# Redesigning a minibinder for a protein-tyrosine-phosphatase

The target was a protein-tyrosine-phosphatase from Heterotrichida.

Target sequence: MQAAWEETNFARFFQDSAIPMHEIEPGLYLGSLDAAKNYQLLKDNNITHVLAILDTFRYMQNFEGIRYHQIELPDSTQAALVPHLPGALSFIAQARRSNQNVLVHCAAGVSRSASFVIAYIMVKYNYPFDQAKEIVKQKRGCVWPNTGFQRQLTAMNVEEYRKYLN

Starting binder: MSDDDYLYFMFLLDALKAAIRIYEEYRQEFEEHKAKSDSSDPDSREIIKAMKKDLEEFEDYIQRSQQKLEELAKR

Folding the sequences together gives this model.
């Protein structure tokens, strides 16, 4: 049990972090800067919406024809993720109601962007954090939110956020 | 530092922080497993050896990533 279980986490970290993005569920992608800066990859996957979470956007190029929502948030256990959820959830839900594809990304696609995708899954399906995290990790095995984000999402009252999916 | 170098720096820093978290969790599990294992059992010795090799690979990744971050910071 342990060796196979640990090998899965270990192998998937190196493999999946090198892949620019993964489809978590139909039309919802989670990825890194490698995806966000690759116009052809975005076009090939019909990405029309990008939710970006970075320390700064000074060095980012926004592509014509793509709608952006940008959140300045450090990958820190002290960073407040929850105040950004209404805007992030509304942005994702708007794209998905219109059958449009959305990329949610941060620098490496491991912590910040993963946390917002996990939050979306929690609210959409009324799942606790651990269940939503495992669903996302099955698709992108390098997903590993920092402990501050895990605490904030675990403590979240999911029902209070369902209105932002409408 | 060029814009592309800075974007790669941001990527690598995020990946390194996650790798350190994973390494620390796995190292804790390794120590717990080793403490329970029977060192006279060849199967237990093989498991310990494999886990130790995995830890060394993570240590190597962390070291290489730290060196690359330092290189990028000098540009």
């Amino acid at each position: 049990m342990q060796a196979a279980w640990e090998e899965t986490n270990f192998a998937r970290f190196f493999q999946d972090s090198a892949i620019p993005m993964h489809e978590i569920e139909p039309g919802l992608y989670l990825g890194s800067l490698d995806a966000a800066k690759n116009y052809q990859l975005l076009k090939d996957n019909n990405i029309t919406h990008v939710l970006a979470i970075l320390d700064t956007f000074r060095y980012m190029q926004n592509f014509e024809g793509i709608r952006y929502h940008q959140i300045e948030l450090p990958d820190s256990t002290q960073a407040a993720l929850v105040p950004h959820l209404p805007g992030a959830l509304s942005f994702i839900a708007q794209a998905r109601r219109s059958n449009q594809n959305v990329l949610v990304h941060c620098a490496a696609g491991v912590s910040r962007s993963a946390s917002f995708v996990i939050a979306y899954i929690m609210v959409k399906y009324n799942y606790p954090f651990d269940q939503a995290k495992e669903i996302v990790k099955q698709k992108r095995g390098c997903v590993w939110p920092n402990t501050g984000f895990q605490r904030q999402l675990t403590a979240m009252n999911v029902e209070e956020y369902r209105k932002y999916l409408n | 530092m060029s814009d592309d170098d800075y974007l790669y720096f941001m990527f690598l820093l995020d990946a390194l922080k996650a790798a350190i978290r994973i390494y620390e969790e796995y190292r804790q599990e390794f120590e717990e497993h080793k403490a329970k294992s029977d060192s006279s059992d060849p199967d237990s010795r093989e498991i310990i050896k494999a886990m130790k090799k995995d830890l060394e690979e993570f240590e190597d990744y962390i070291q290489r990533s730290q060196q690359k971050l330092e290189e990028l910071a000098k540009r």

Every structure and effect on binding described here was computed, so each is a plausible estimate rather than a measurement.

## Trial 1: L7I, K17N, I22M and F30L

All four substitutions fell in the binder's first helix. Leu7 had rested on target Leu33, and Ile22 on target Phe13 and Trp144. Lys17 had lain against target Asp75 and hydrogen-bonded to its backbone, while Phe30 had no lasting contact.

The set was predicted to weaken binding greatly, and the starting design remained the parent. Ile7 and Met22 kept the same partners and Leu30 found none, but the shorter Asn17 no longer reached Asp75. That loss may have contributed, as may the altered shapes at positions 7 and 22, but the effects could not be separated.

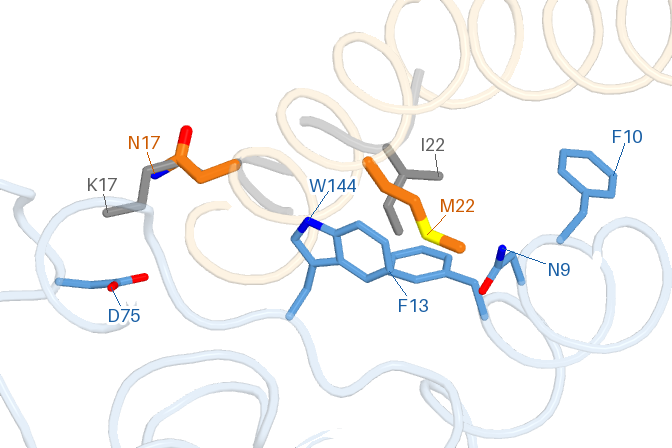
I22M and K17N near target Phe13, Asp75 and Trp144, with old side chains in gray, new ones in orange and target residues in blue. In every panel, a dashed line is a polar contact in that particular model; some don't hold up in repeat predictions, and the text doesn't count them.

## Trial 2: A15G, A19V, E29V and Y61V

In the first helix, Ala15 had grazed target Phe13 and Ala108, Ala19 had sat on target Phe13, and Glu29 had been near the like-charged target Glu6. Tyr61, in the second helix, had covered target Phe13 and Phe14.

The modelled interface came out worse than the parent's, so nothing was kept. Val29 reached target Met1 and Trp5, and Val19 added target Phe14, but Gly15 and Val61 both lost target Phe13. Thinner coverage of that ring, along with glycine's tendency to loosen a helix, may have outweighed the gains.

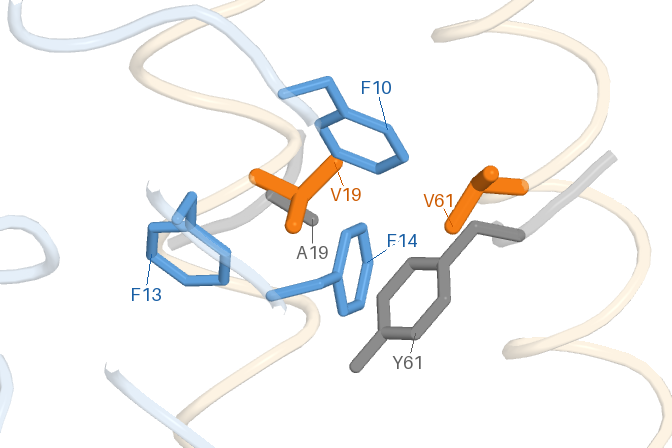
A19V and Y61V beside target Phe10, Phe13 and Phe14.

## Trial 3: L7Y, R21Y, D54L and Y61I

Binder Leu7 had touched target Leu33, while Arg21 had hydrogen-bonded to the backbone of target Trp144 and leaned on target Asn146. In the second helix, Asp54 had met target Phe10, and Tyr61 target Phe13 and Phe14.

Predicted binding deteriorated sharply versus the parent, and the variant was dropped. It could not be placed reliably on the target, so there were no new contacts to explain the result. Crowding by the new tyrosines was only one possibility.

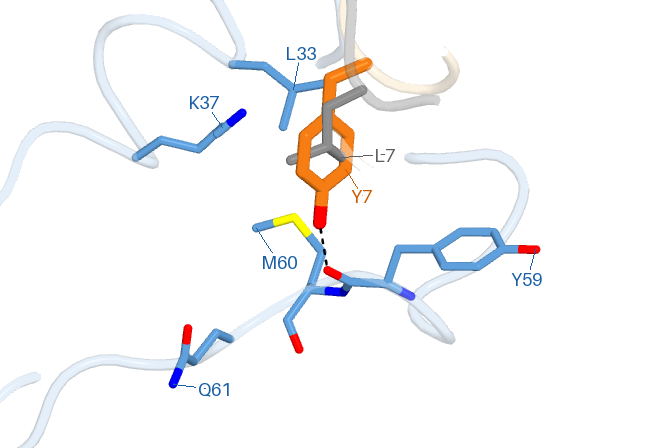
L7Y with target Leu33, Lys37, Tyr59 and Met60.

## Trial 4: L7I

This substitution changed only the branching of binder Leu7, which sat against target Leu33 near the start of the first helix.

Compared with the parent, L7I was predicted to reduce affinity, and leucine stayed. Ile7 added target Lys37 and Met60, yet packing disappeared elsewhere: binder Met10, Lys17 and Tyr26 no longer pressed on target Leu54, Asp75 and Glu6, respectively. Isoleucine branches close to the backbone and may have nudged the whole helix. More contacts at one residue did not make a better design.

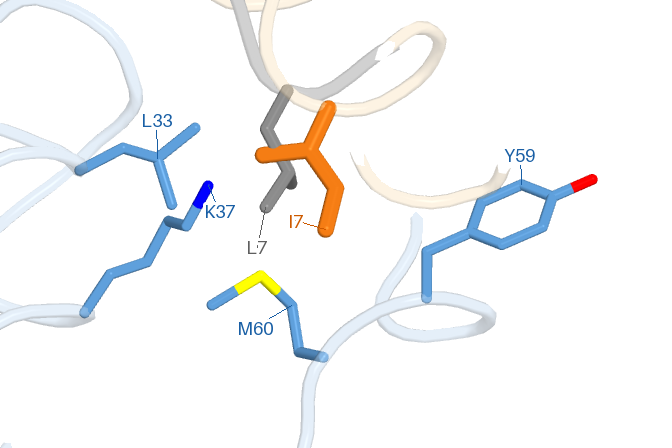
L7I among target Leu33, Lys37, Tyr59 and Met60.

## Trial 5: D14S, A15I, K17N and D54F

Binder Asp14 had formed a salt bridge with target Arg112 and nestled against target loop residues Ala107 and Ala108. Its neighbor Ala15 had brushed target Phe13 and Ala108, Lys17 had held target Asp75, and Asp54 had touched target Phe10.

These substitutions weakened computed binding and were discarded. Ile15 made firmer contact with target Phe13 and Ala108, but Ser14 only skimmed the old partners, and neither Asn17 nor Phe54 engaged the target consistently. The missing salt bridge was a plausible cost, since a short, neutral serine cannot balance arginine's charge.

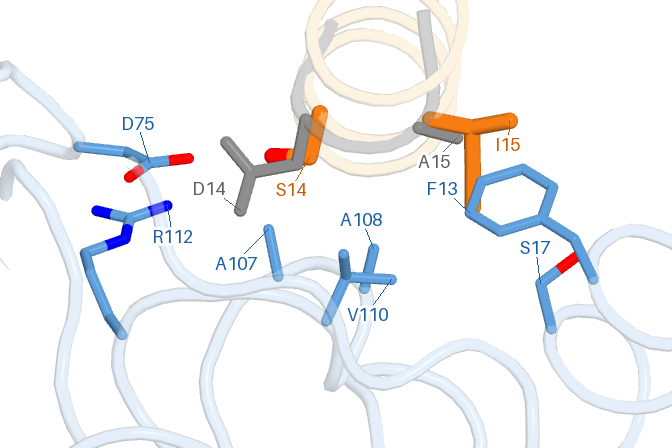
D14S and A15I near target Phe13, Ala107, Ala108 and Arg112.

## Trial 6: M10Y, A15I, R21I and Y61W

Binder Met10 had lain on target Leu54, and Ala15 had just reached target Phe13 and Ala108. Arg21 had engaged target Asn146 and the backbone of Trp144, while Tyr61 had spanned target Phe13 and Phe14.

Following these substitutions, the binder was expected to bind about as strongly as before, and the parent was retained. The pose shifted. Ile15 settled on target Phe13 and Ala108, Ile21 on Trp144 and Trp61 on Phe14, while Tyr10 made only glancing contacts. Binder Asp4 gained a salt bridge to target Lys37, but positions 21 and 25 lost their hydrogen bonds to target Trp144. Gains and losses may have cancelled.

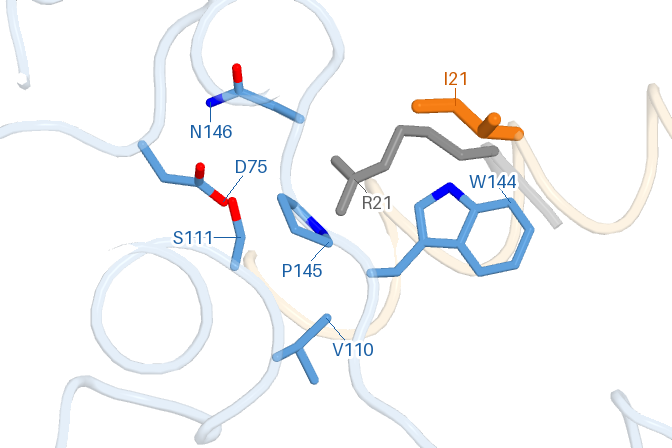
R21I beside target Trp144, Pro145 and Asn146.

## Trial 7: Y26Q and H33A

Both positions lay toward the far end of the binder's first helix. Tyr26 had rested against target Glu6, and His33 had no stable partner on the target.

The predicted interface was better than the parent's, and this variant became the new parent. Gln26 lay against target Trp5 and Phe10. Binder Leu7 added target Tyr59 and Met60, and Asp14 gained a hydrogen bond to the backbone of target Ala108, although Lys17 let go of target Asp75. The slimmer glutamine perhaps let the helix seat better, but helix-friendly Ala33 could also have helped.

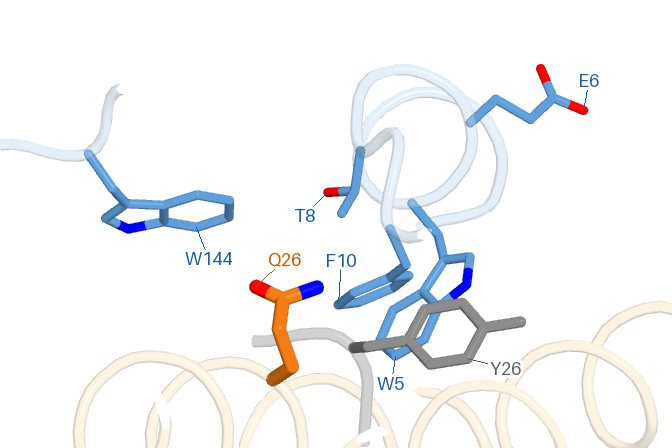
Y26Q with target Trp5, Glu6 and Phe10.

## Trial 8: E57M

Glu57, in the binder's second helix, had made only faint contact with target Phe14.

With E57M, predicted binding improved over the parent, and the substitution was carried forward. Met57 settled onto target Phe10. Elsewhere, binder Asp54 gained a hydrogen bond to target Thr8 and Lys17 regained its bond to the backbone of target Asp75, while some other contacts lapsed. A flexible, nonpolar side chain probably suited this aromatic patch better than a carboxylate, which is costly to withdraw from water.

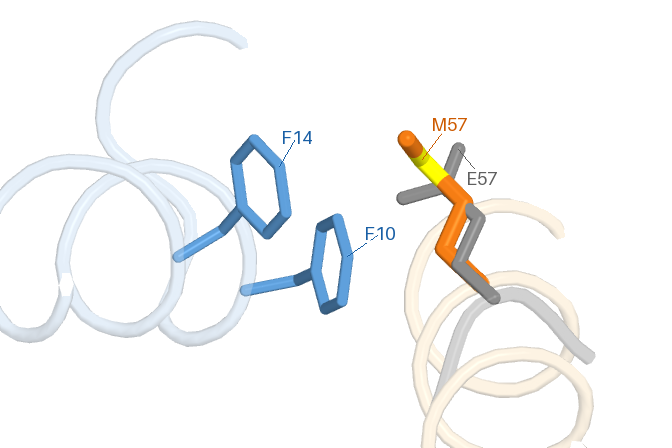
E57M next to target Phe10 and Phe14.

## Trial 9: F11Y and Q26Y

Binder Phe11 had fitted against target Ser32, Ala107 and Ala108, and F11Y added a hydroxyl to its ring. Gln26, by now hydrogen-bonded to target Asn9, went back to tyrosine.

Relative to the parent, the pair was predicted to reduce affinity greatly and was not adopted. Tyr11 hydrogen-bonded to the backbone of target Ser17 but left Ala107. Tyr26 lay on target Trp5, Asn9 and Phe10, while binder Asp54 lost its hydrogen bonds and Met57 came off target Phe10. The ring at 26 may have competed with the second helix, and the hydroxyl at 11 may have fitted poorly in a snug site.

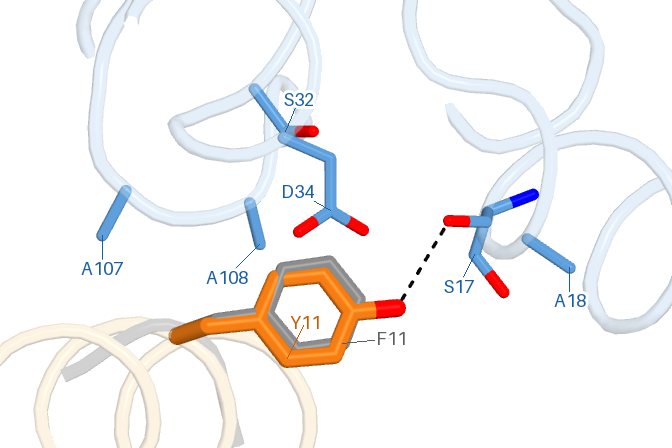
F11Y among target Ser17, Ser32, Ala107 and Ala108.

## Trial 10: D14E

This substitution lengthened binder Asp14 while keeping its charge. The aspartate had paired with target Arg112 and touched target Ala107 and Ala108, close to the negative target Asp75.

After D14E, the binder was predicted to hold the target about as tightly as before, so Asp14 stayed. Glu14 kept the salt bridge and hydrogen-bonded to the backbone of target Ala107, Ala108, Val110 and Ser111. The contacts did not explain why these bonds brought no clear gain. The charge shared by both acids may have mattered more than reach.

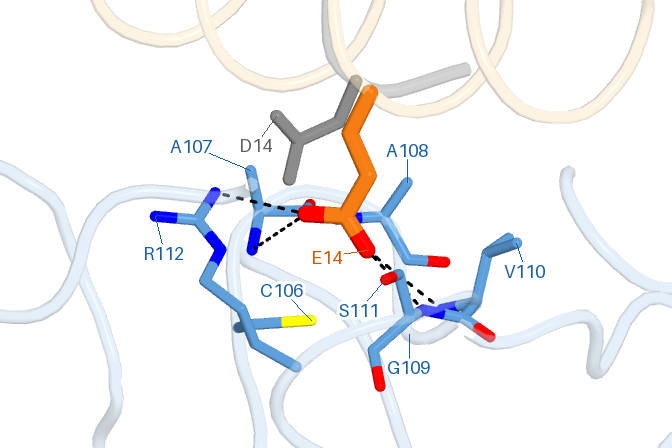
D14E beside the target segment from Cys106 to Arg112.

## Trial 11: Y61F

Binder Tyr61 had by this point been touching target Phe10, Phe13 and Phe14. Y61F removed only its hydroxyl.

The computed interface was roughly equal to the parent's, and tyrosine was retained. Phe61 met the same target residues, suggesting that the ring did the work in this hydrophobic cluster and the hydroxyl added little.

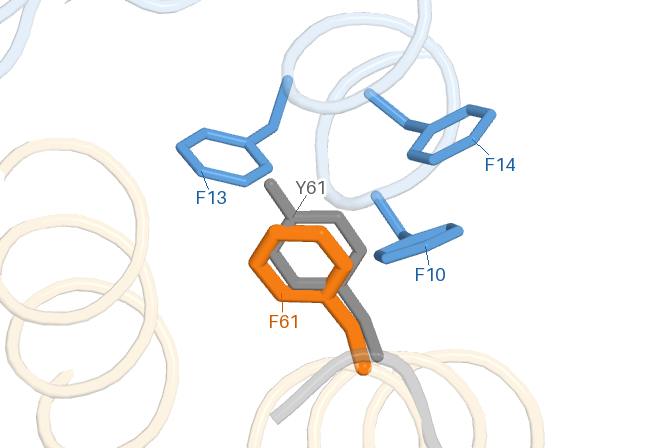
Y61F with target Phe10, Phe13 and Phe14.

## Trial 12: A15L, E25A, K52E and D54Q

In the first helix, Ala15 had scarcely reached target Phe13 and Ala108, and Glu25 had leaned on and hydrogen-bonded to target Trp144. In the second, Lys52 had no persistent contact, and Asp54 had hydrogen-bonded to target Thr8 and the backbone of Phe10.

Modelled binding improved over the parent, and all four substitutions were carried forward. Leu15 filled the space by target Phe13, Ser17 and Ala108, and Ala25 still touched target Trp144. Gln54 kept the backbone bond and lay against target Trp5 and Asn9, while Glu52 remained unengaged. Binder Lys17 also gained a salt bridge to target Asp75. Fuller packing at 15 and 54 was a reasonable explanation, though neither change was tested alone.

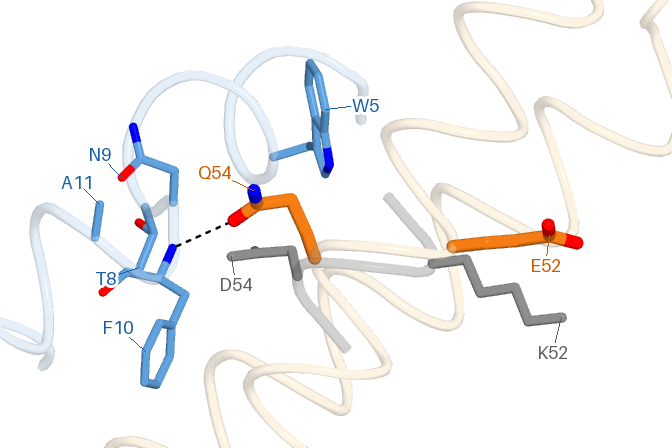
D54Q and K52E, shown with target Trp5, Thr8, Asn9 and Phe10.

## Trial 13: A19G and R21K

Midway along the binder's first helix, Ala19 had sat on target Phe13. Arg21 had stretched across target Trp144, Pro145 and Asn146, hydrogen-bonding to the Trp144 backbone.

The two substitutions were predicted to weaken binding severely, and the parent stood. Gly19 hardly reached target Phe13, and Lys21 kept only its packing against target Trp144. The salt bridge from binder Lys17 also vanished. Lysine preserved the charge but lacked arginine's broad hydrogen-bonding head, while glycine removed a methyl group and may have loosened the helix. Either or both could have been responsible.

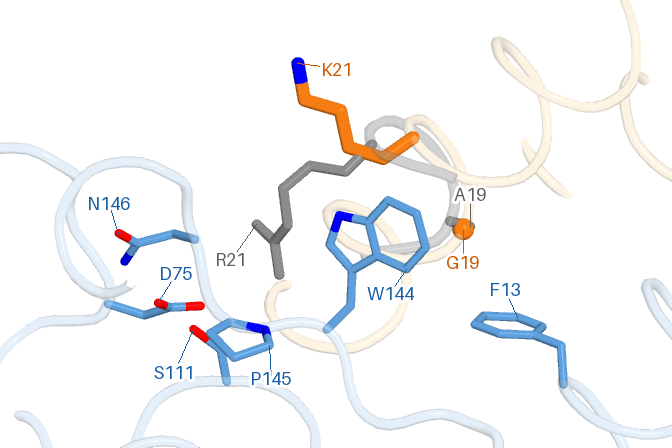
R21K and A19G near target Phe13, Trp144, Pro145 and Asn146.

## Trial 14: M57F

Met57, which had rested on target Phe10 from the binder's second helix, was given an aromatic ring.

Compared with the parent, M57F was expected to lower affinity, so methionine stayed. Phe57 touched both target Phe10 and Phe14, but binder Gln54 lost its hydrogen bond to the target backbone and Lys17 lost its salt bridge. The rigid ring may have forced adjustments that the pliable methionine did not.

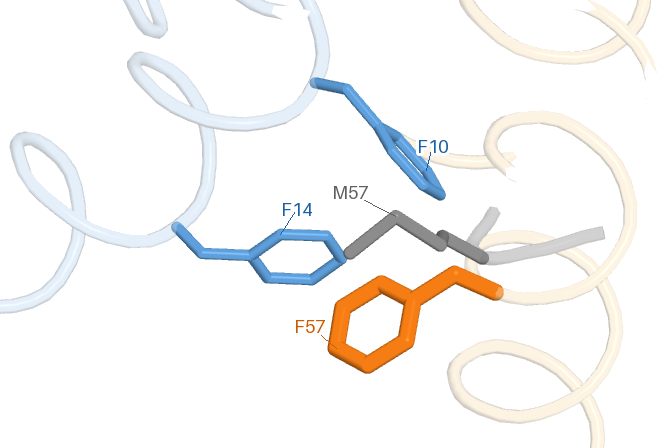
M57F beside target Phe10 and Phe14.

## Trial 15: D14I and Y61R

Binder Asp14 had paired with target Arg112 near Asp75, and binder Tyr61 had sat among target Phe10, Phe13 and Phe14.

Following these substitutions, the binder was predicted to bind far more weakly, and the parent was kept. No dependable pose emerged, so any explanation rested on chemistry alone. Isoleucine could not form the salt bridge, and arginine would have brought a charge into a hydrophobic cluster.

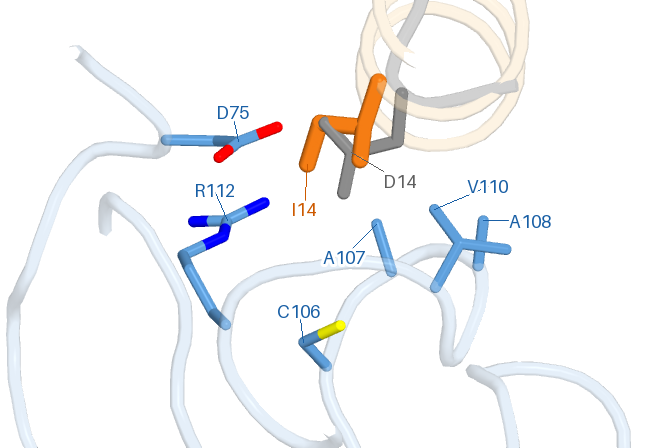
D14I, with the variant laid onto the parent's pose, near target Asp75, Ala107, Ala108 and Arg112.

## The final design

The best design was the one from trial 12, predicted to bind far better than the starting binder. It carried A15L, E25A, Y26Q, H33A, K52E, D54Q and E57M, and its interface was modelled with confidence.

Final binder: MSDDDYLYFMFLLDLLKAAIRIYEAQRQEFEEAKAKSDSSDPDSREIIKAMEKQLEMFEDYIQRSQQKLEELAKR

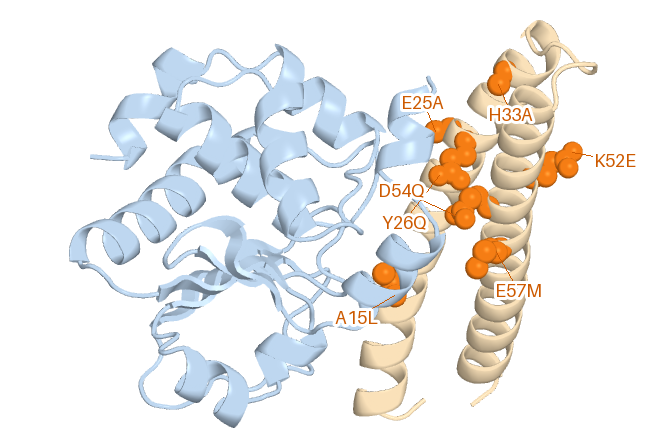
The whole final complex, with the target in pale blue, the binder in pale orange and side chains that differ from the start as orange spheres.

## What this target wants from a binder

The predictions favored nonpolar cover for target Phe10, Phe13 and Phe14, supplied by binder Leu15, Ala19, Ile22, Met57, Phe58 and Tyr61. The cleanest evidence came at position 57, where methionine beat both glutamate and phenylalanine. At 61, tyrosine and phenylalanine served about equally. Near the start of the first helix, leucine was preferred to isoleucine at 7, against target Leu33, and the best design kept Phe11 against target Ser32 and Ala108.

Among polar contacts, the predictions favored an acid at 14, either aspartate or glutamate, facing target Arg112. The best design also had Lys17 paired with target Asp75, Arg21 along the target's Trp144 loop, and glutamines at 26 and 54. Those preferences came from grouped substitutions and were less certain, and one combination tolerated isoleucine at 21.

Also on grouped evidence, the predictions argued against removing the acid at 14, shortening Lys17 to asparagine, placing glycine at 15 or 19, using tyrosine at 11 and 26, or giving up the aromatic ring at 61. Added contacts alone were a poor guide, because a side chain that touched more of the target often came with losses elsewhere.